The target is a glutaredoxin from Gammaproteobacteria: MPRYILDESKIHPRIQSTVENSFREVVEEVISMVEKEPVVVIGMAGNPNCKRACKILDKQKKAYRYVEYGSYLKEWRKRNALKMWTGWKTFPMVFIDGILIGGAEDLKKWGQGE

The starting antibody Fv, with its heavy chain (HC) and light chain (LC) each numbered sequentially, is: VH: QVQLQQSGAELVKPGASVKISCKASGYTFIYARDNWVKQRPGKGLEWIGQIYLEDGETNYNGKFKGKATLTADKSSSTAYMQFSSLTSEDSAVYFCARRVVSYEGLQFYWGQGTTLTVSS VL: DIQMTQTTSSLSASLGDRVSISCRASQDIDKYLNWYQQKPDGTVKLLIHYTAFLQSGVPSRFSGSGFGTDYSLTITNLEQEDIATYFCQQTLSYPYTFGAGTKLEIK

Here is the predicted structure of the unmutated complex.
């Protein structure tokens, strides 16, 4: 069952361009990284699970791209855009070969053959 | 539904050149890698190379380097594969296969195939 | 180059059966393994990306698994439309080599 997304025709024209444009740049930035890098870790400062995900990859001796979008009080709009795009509500967001694997725990499970 | 449309079948003489095209119907893709694959009867599938539509970067299977040249027109999302100095060994079906990353995530498309016959 | 081996070139099974098709890499490919279906009319589509991720529109009776050098495609509840040749491909390093294919026939 696909996740719920409000149809664009149900958004008032006055705010439609604001809704369309406010998150486009950060989503395209991540899309570009995901295309170019086999492993991408999208994180935020002060989140221990972001460090945990990187540590898992380090122990596996895998190259990865780590990018931070702020901290709790900084760049929250960019982080919200990424959460709205992916449907994943927390950080990190781990992408491997174009697939959103999830967070640090999901990365660990995937490495265990799940 | 998005499909890749390849140019039509080619019948050519040895020594000739041919250019096969691969175009996405109705969409322009930027973050896309177009791969080319050769299939001869009884030989399975061979990866020829890929081109990144965004910047034109190419990667070739060494077996096809110098034989195949990959180019792209970014604005039309069209990829091209040109062969030179054709021999009967080049007679095959050639597929384009495109890997696209967009706001909809990772997507893959295959063209219908282009039959190339090299005959004297 | 990484060589991909599908030791079974052809496989016969009955409708409703469960079948598994094997693919072995000459070195660890870190789950960078795709599965493709080629129908008798020659059309090709991707079934599974990155060992286990089923493509949109592919029936859930298809699944993939593997680790290191050994990978498999499993089809449960075999249907007539599953008559095809199945190829694996590694995508870890250039050139992105394919297995020789496994032709599936229904008895």

Every structure and binding outcome here comes from computation, not experiment.

The first design carries HC p.Tyr103Ala in CDR-H3, where the tyrosine makes a backbone hydrogen bond to the target's Trp85. The variant shows unchanged predicted binding. Alanine keeps that bond, suggesting that the ring contributes little, and the starting design stays.

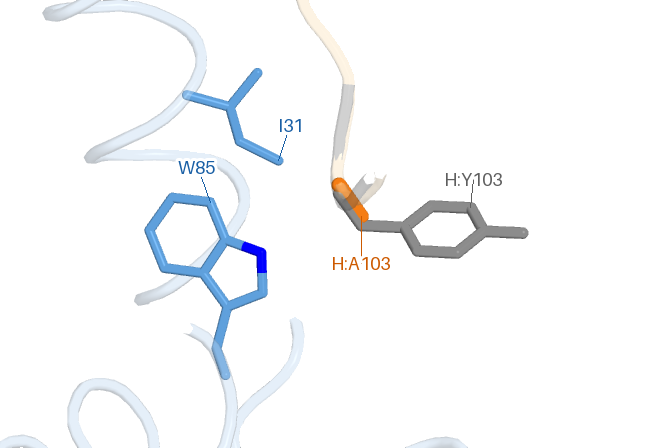
HC p.Tyr103Ala (old side chain gray, new orange) beside target Ile31 and Trp85 (blue). Here and below, any dashes link polar atoms that lie close in one sampled model; a bond that most other predictions lack is treated as absent in the text.

LC p.His49Phe replaces a framework histidine that hydrogen-bonds to target Asp97 and rests against Ile99. Predicted binding comes out about equal to the starting design, which is retained. Phenylalanine loses Asp97 but still touches Ile99, as LC Tyr50 now does too, so nonpolar contact may offset the lost bonding.

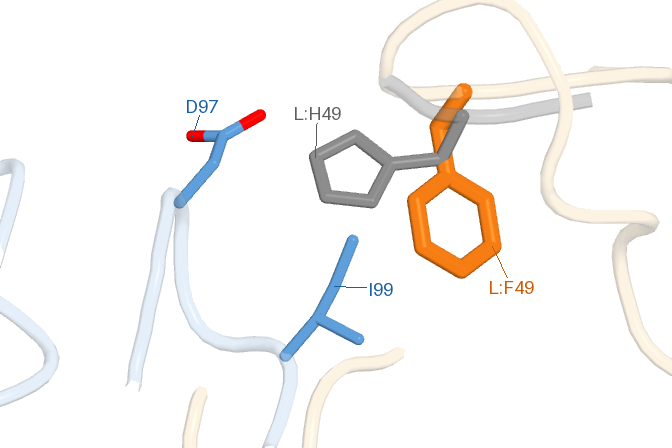
LC p.His49Phe with target Asp97 and Ile99.

HC p.Ser102Ile alters a CDR-H3 serine that grazes target Ile31 and Trp85. The modelled complex seems more loosely bound, and the substitution is dropped. Isoleucine finds no lasting contact, and target Glu35 trades a hydrogen bond from HC Tyr52 for a salt bridge with HC Arg99. The branched side chain may disturb the loop.

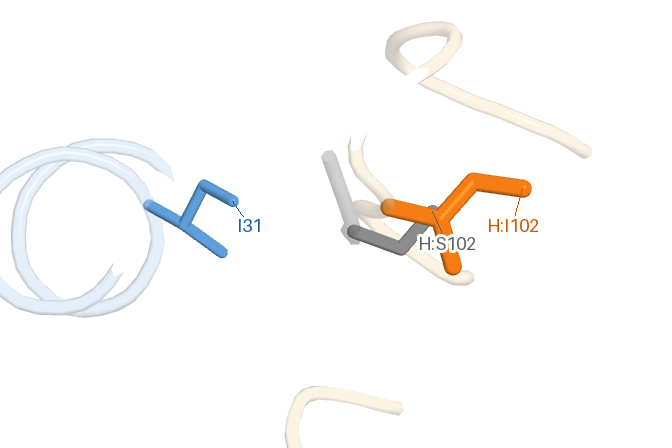
HC p.Ser102Ile with target Ile31.

HC p.Arg33Lys changes a CDR-H1 arginine that forms a salt bridge with target Glu35. Predicted affinity roughly equals that of the starting design, which stays. Lysine bonds to the backbone of Glu35 instead, and HC Tyr52 loses its hydrogen bond to that residue. This particular salt bridge appears dispensable.

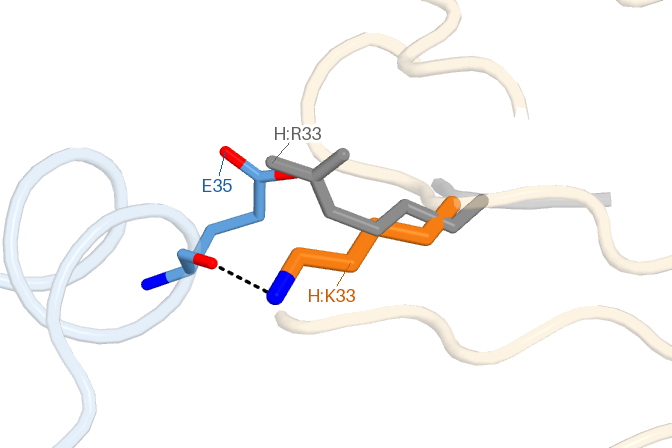
HC p.Arg33Lys with target Glu35.

The next design combines HC p.Tyr31Phe, HC p.Arg33Glu and LC p.Tyr50Arg. HC Tyr31 lies against target Ile31, Ser32 and Glu35, HC Arg33 pairs with Glu35, and LC Tyr50 covers Ile96, Asp97 and Trp110. The set makes for a far worse predicted binder and is discarded. No reliable binding arrangement emerges. An acid facing Glu35 and a charge on a largely nonpolar patch are plausible causes, but neither is isolated.

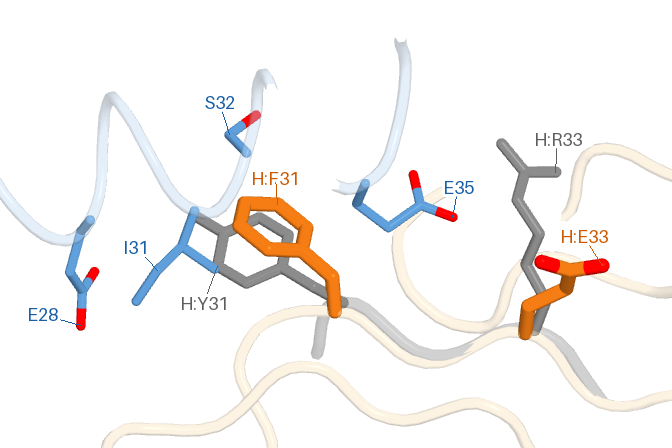
HC p.Tyr31Phe and p.Arg33Glu, overlaid on the earlier design's pose, with target Glu28, Ile31, Ser32 and Glu35.

LC p.Asp30Ser, p.Tyr32Phe and p.Phe53His replace residues that respectively pair with target Lys62, touch Asp97, and lie against Ile99 and Trp110. The variant shows reduced predicted binding and is set aside. LC Phe32 adds contact with Pro38, but LC Ser30 only brushes Lys62, and both LC His53 and LC Lys31 lose Trp110. The missing salt bridge and the uncovered tryptophan could each contribute.

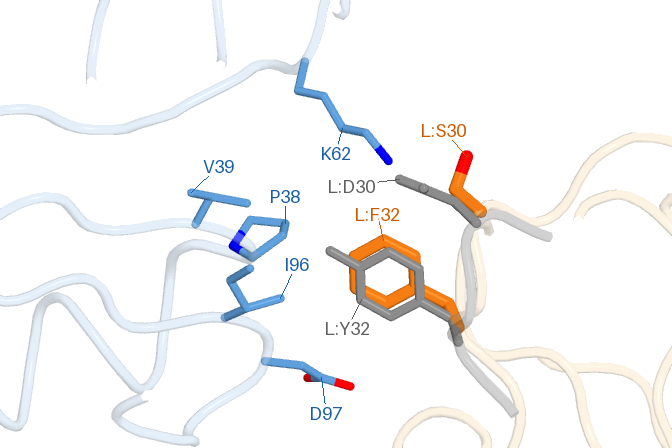
LC p.Tyr32Phe and p.Asp30Ser with target Pro38, Val39, Lys62, Ile96 and Asp97.

HC p.Val101Ser replaces a CDR-H3 valine that sits against Ile31 and Glu35 on a target helix. Predicted binding comes out stronger than for the starting design, making this the best design so far. Serine gives up Ile31 but hydrogen-bonds to Glu35, while HC Tyr52 stops doing so. HC Arg33 gains a bond to the Glu35 backbone, and new salt bridges join HC Arg99 to Glu35 and HC Glu57 to Lys36. A small hydroxyl side chain probably lets this polar network settle.

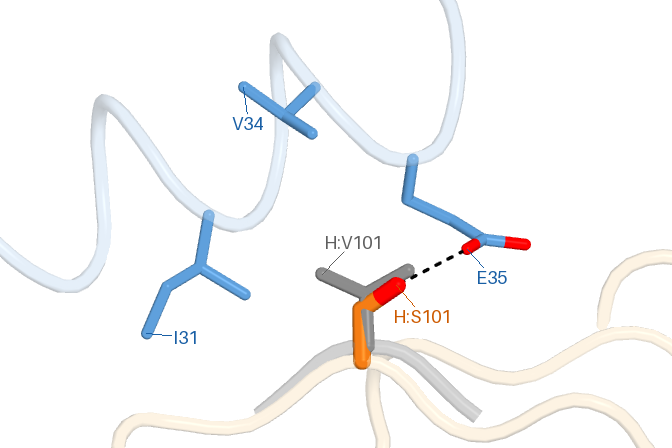
HC p.Val101Ser with target Ile31, Val34 and Glu35.

HC p.Ser101Asn, LC p.His49Asp and LC p.Tyr50Asn alter the serine bonded to target Glu35, the histidine bonded to Asp97, and the tyrosine covering Ile96 and Trp110. The modelled complex seems much more loosely bound, and the set is dropped. The binder's placement is too uncertain to give contacts. Repulsion from Asp97 and lost nonpolar cover are both possible explanations.

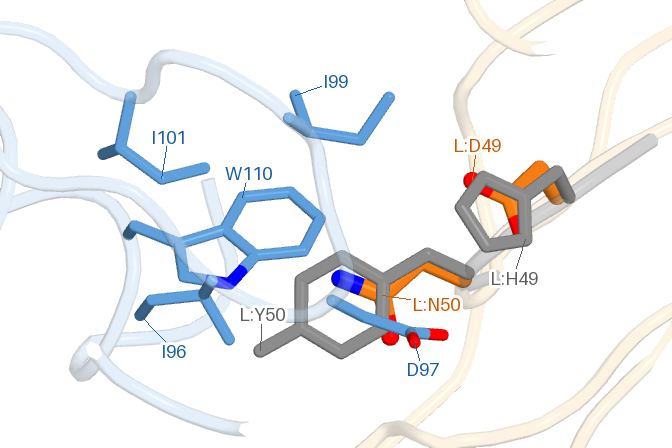
LC p.Tyr50Asn and p.His49Asp, overlaid on the earlier design's pose, with target Ile96, Asp97, Ile99, Ile101 and Trp110.

HC p.Tyr103Phe removes the hydroxyl from the residue with the backbone bond to target Trp85. Predicted affinity about matches that of the best design so far, which is kept. The bond persists, as it does with alanine, again suggesting that the side chain matters little.

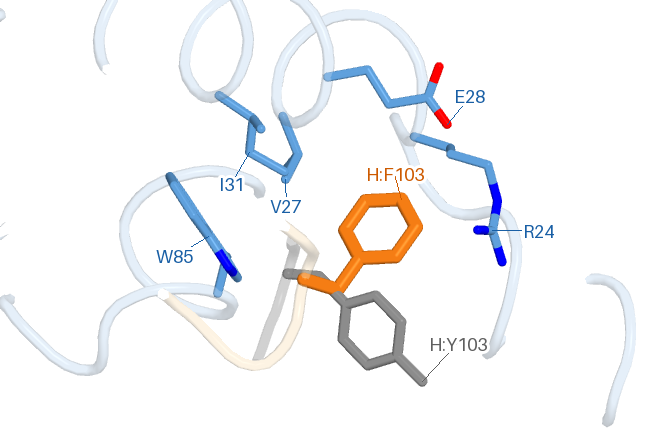
HC p.Tyr103Phe with target Arg24, Val27, Glu28, Ile31 and Trp85.

Next, HC p.Tyr103Phe joins HC p.Arg99Glu and LC p.Asp30Gln. HC Tyr103 bonds to target Trp85, HC Arg99 bridges Glu35 and Asp97, and LC Asp30 pairs with Lys62. The combination makes for a much worse predicted binder and is discarded. It yields no dependable pose. Since the phenylalanine alone is neutral, suspicion falls on the other substitutions, especially the glutamate placed between target acids.

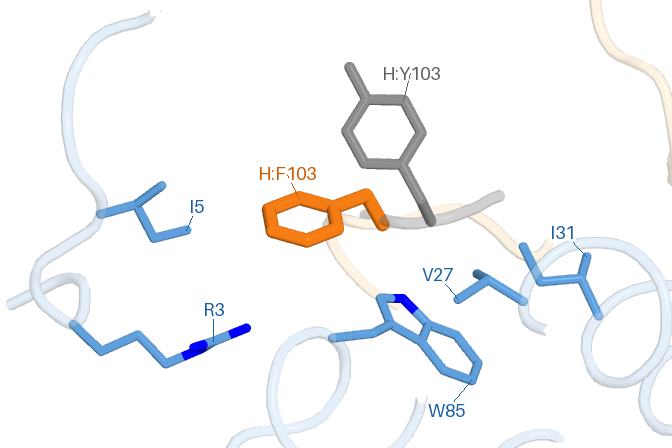
HC p.Tyr103Phe, overlaid on the earlier design's pose, with target Arg3, Ile5, Val27, Ile31 and Trp85.

HC p.Asp55Asn, p.Ser101Arg and p.Tyr103Gly change residues that respectively pair with target Lys36, hydrogen-bond to Glu35, and bond to Trp85. The variant shows sharply reduced predicted binding and is not kept. With no trustworthy model of the complex, a lost charge pair, crowding by arginine and a more flexible loop all remain candidate causes.

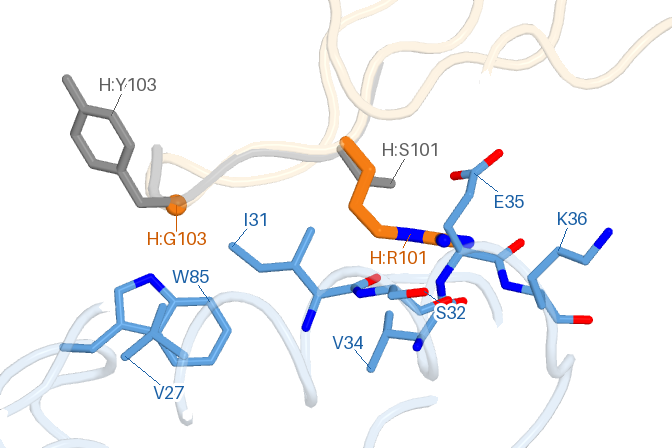
HC p.Ser101Arg and p.Tyr103Gly, overlaid on the earlier design's pose, with target Val27, Ile31, Ser32, Val34, Glu35, Lys36 and Trp85.

LC p.Tyr50Leu replaces the CDR-L2 tyrosine that lies against target Ile96, Asp97 and Trp110 and hydrogen-bonds to the tryptophan. Predicted binding comes out stronger, and this becomes the best design so far. Leucine forgoes the hydrogen bond but keeps those neighbours and adds Ile99. Elsewhere, LC Lys31 bonds to the backbone of target Glu114, while HC Arg33 moves near the like-charged Lys36. Nonpolar fit seems to matter more here than the hydroxyl.

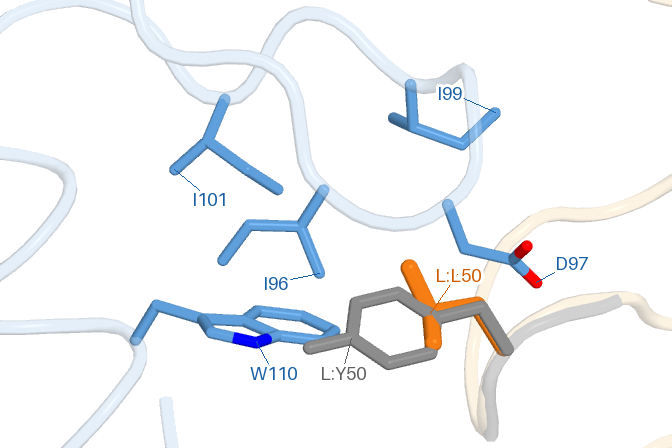
LC p.Tyr50Leu with target Ile96, Asp97, Ile99, Ile101 and Trp110.

HC p.Tyr103Phe returns on this new background, where the tyrosine still bonds to target Trp85. The modelled complex seems just as tightly bound, so tyrosine stays. The backbone bond again survives, presumably because it needs no particular side chain.

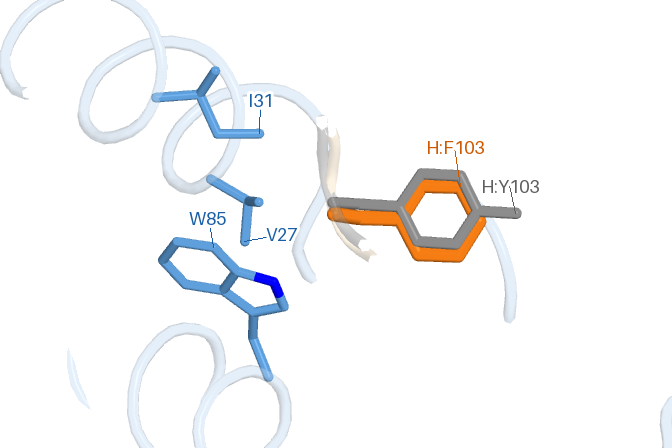
HC p.Tyr103Phe with target Val27, Ile31 and Trp85.

HC p.Arg33Asn, p.Ser101Leu and p.Ser102Asp replace the arginine and serine that bond to target Glu35, and the serine that skims Ile31 and Trp85. Predicted affinity is level with that of the best design so far, which is retained. HC Asn33 and Asp102 hardly reach the target, and HC Arg99 loses Glu35. However, HC Leu101 nestles against Ile31, Val34 and Glu35, and HC Ala32 gains a backbone bond to Glu35. These additions may compensate for the lost salt bridges.

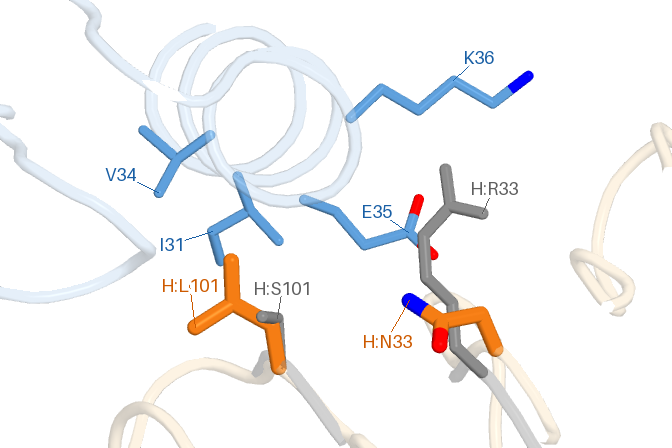
HC p.Ser101Leu and p.Arg33Asn with target Ile31, Val34, Glu35 and Lys36.

HC p.Tyr52Phe and p.Glu57Asp in CDR-H2 come together with LC p.Tyr32Phe in CDR-L1. HC Tyr52 touches target Glu35 and Lys36, HC Glu57 pairs with Lys36, and LC Tyr32 rests on Ile96 and Asp97. The set makes for a better predicted binder and is carried forward. HC Phe52 keeps only Lys36, HC Asp57 preserves the salt bridge, and LC Phe32 adds Pro38. HC Tyr31 now hydrogen-bonds to Glu28, and HC Arg33 no longer crowds Lys36. These shifts may explain the gain, but no single substitution can be credited, and LC Phe32 also appears in an earlier design predicted to be weaker.

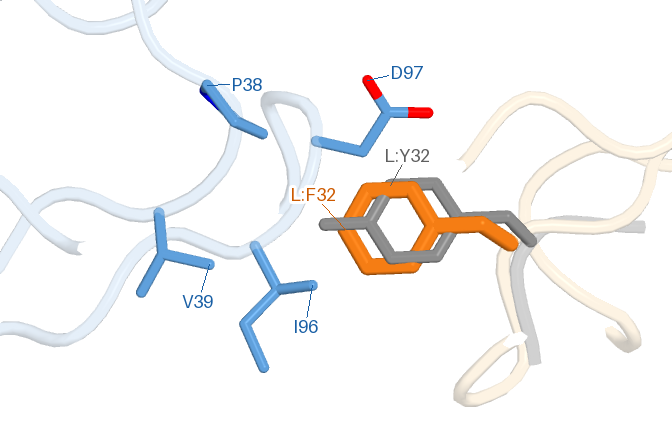
LC p.Tyr32Phe with target Pro38, Val39, Ile96 and Asp97.

This design is the best overall, with a confidently modelled interface and far better predicted binding than the start. It carries HC p.Tyr52Phe, p.Glu57Asp and p.Val101Ser, and LC p.Tyr32Phe and p.Tyr50Leu.

Its sequence is: VH: QVQLQQSGAELVKPGASVKISCKASGYTFIYARDNWVKQRPGKGLEWIGQIFLEDGDTNYNGKFKGKATLTADKSSSTAYMQFSSLTSEDSAVYFCARRVSSYEGLQFYWGQGTTLTVSS VL: DIQMTQTTSSLSASLGDRVSISCRASQDIDKFLNWYQQKPDGTVKLLIHLTAFLQSGVPSRFSGSGFGTDYSLTITNLEQEDIATYFCQQTLSYPYTFGAGTKLEIK

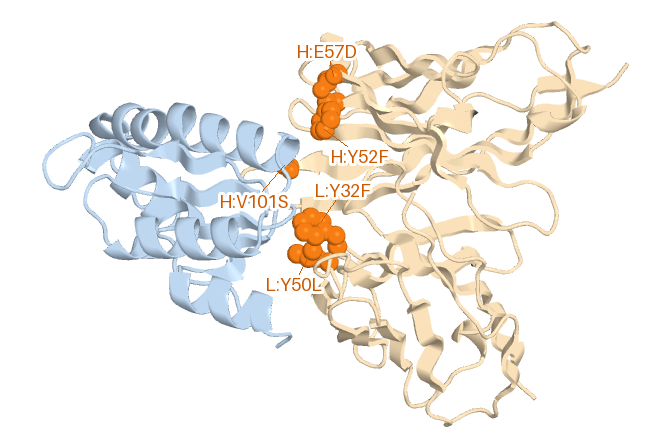
The whole final complex, with the target pale blue, the binder pale orange and side chains that differ from the start as orange spheres.

Against the target's helical stretch from Glu28 to Lys36, the predictions favor polar complementarity. Glu35 suits serine at HC 101 and arginine at HC 99, which also reaches Asp97. Lys36 is met by acids at HC 55 and 57, and HC Tyr31 lies along the helix. HC 33 tolerates lysine, and HC 103 accepts alanine or phenylalanine.

Against target Ile96, Ile99 and Trp110, the predictions favor nonpolar cover: leucine at LC 50, flanked by phenylalanines at LC 32 and 53. LC Asp30 supplies a partner for target Lys62.

They disfavor isoleucine at HC 102. On the weaker evidence of combined substitutions, they also argue against acids facing Glu35 or Asp97, polar or charged replacements at LC 50, uncovering Trp110, and removing the acidic partners of Lys36 and Lys62.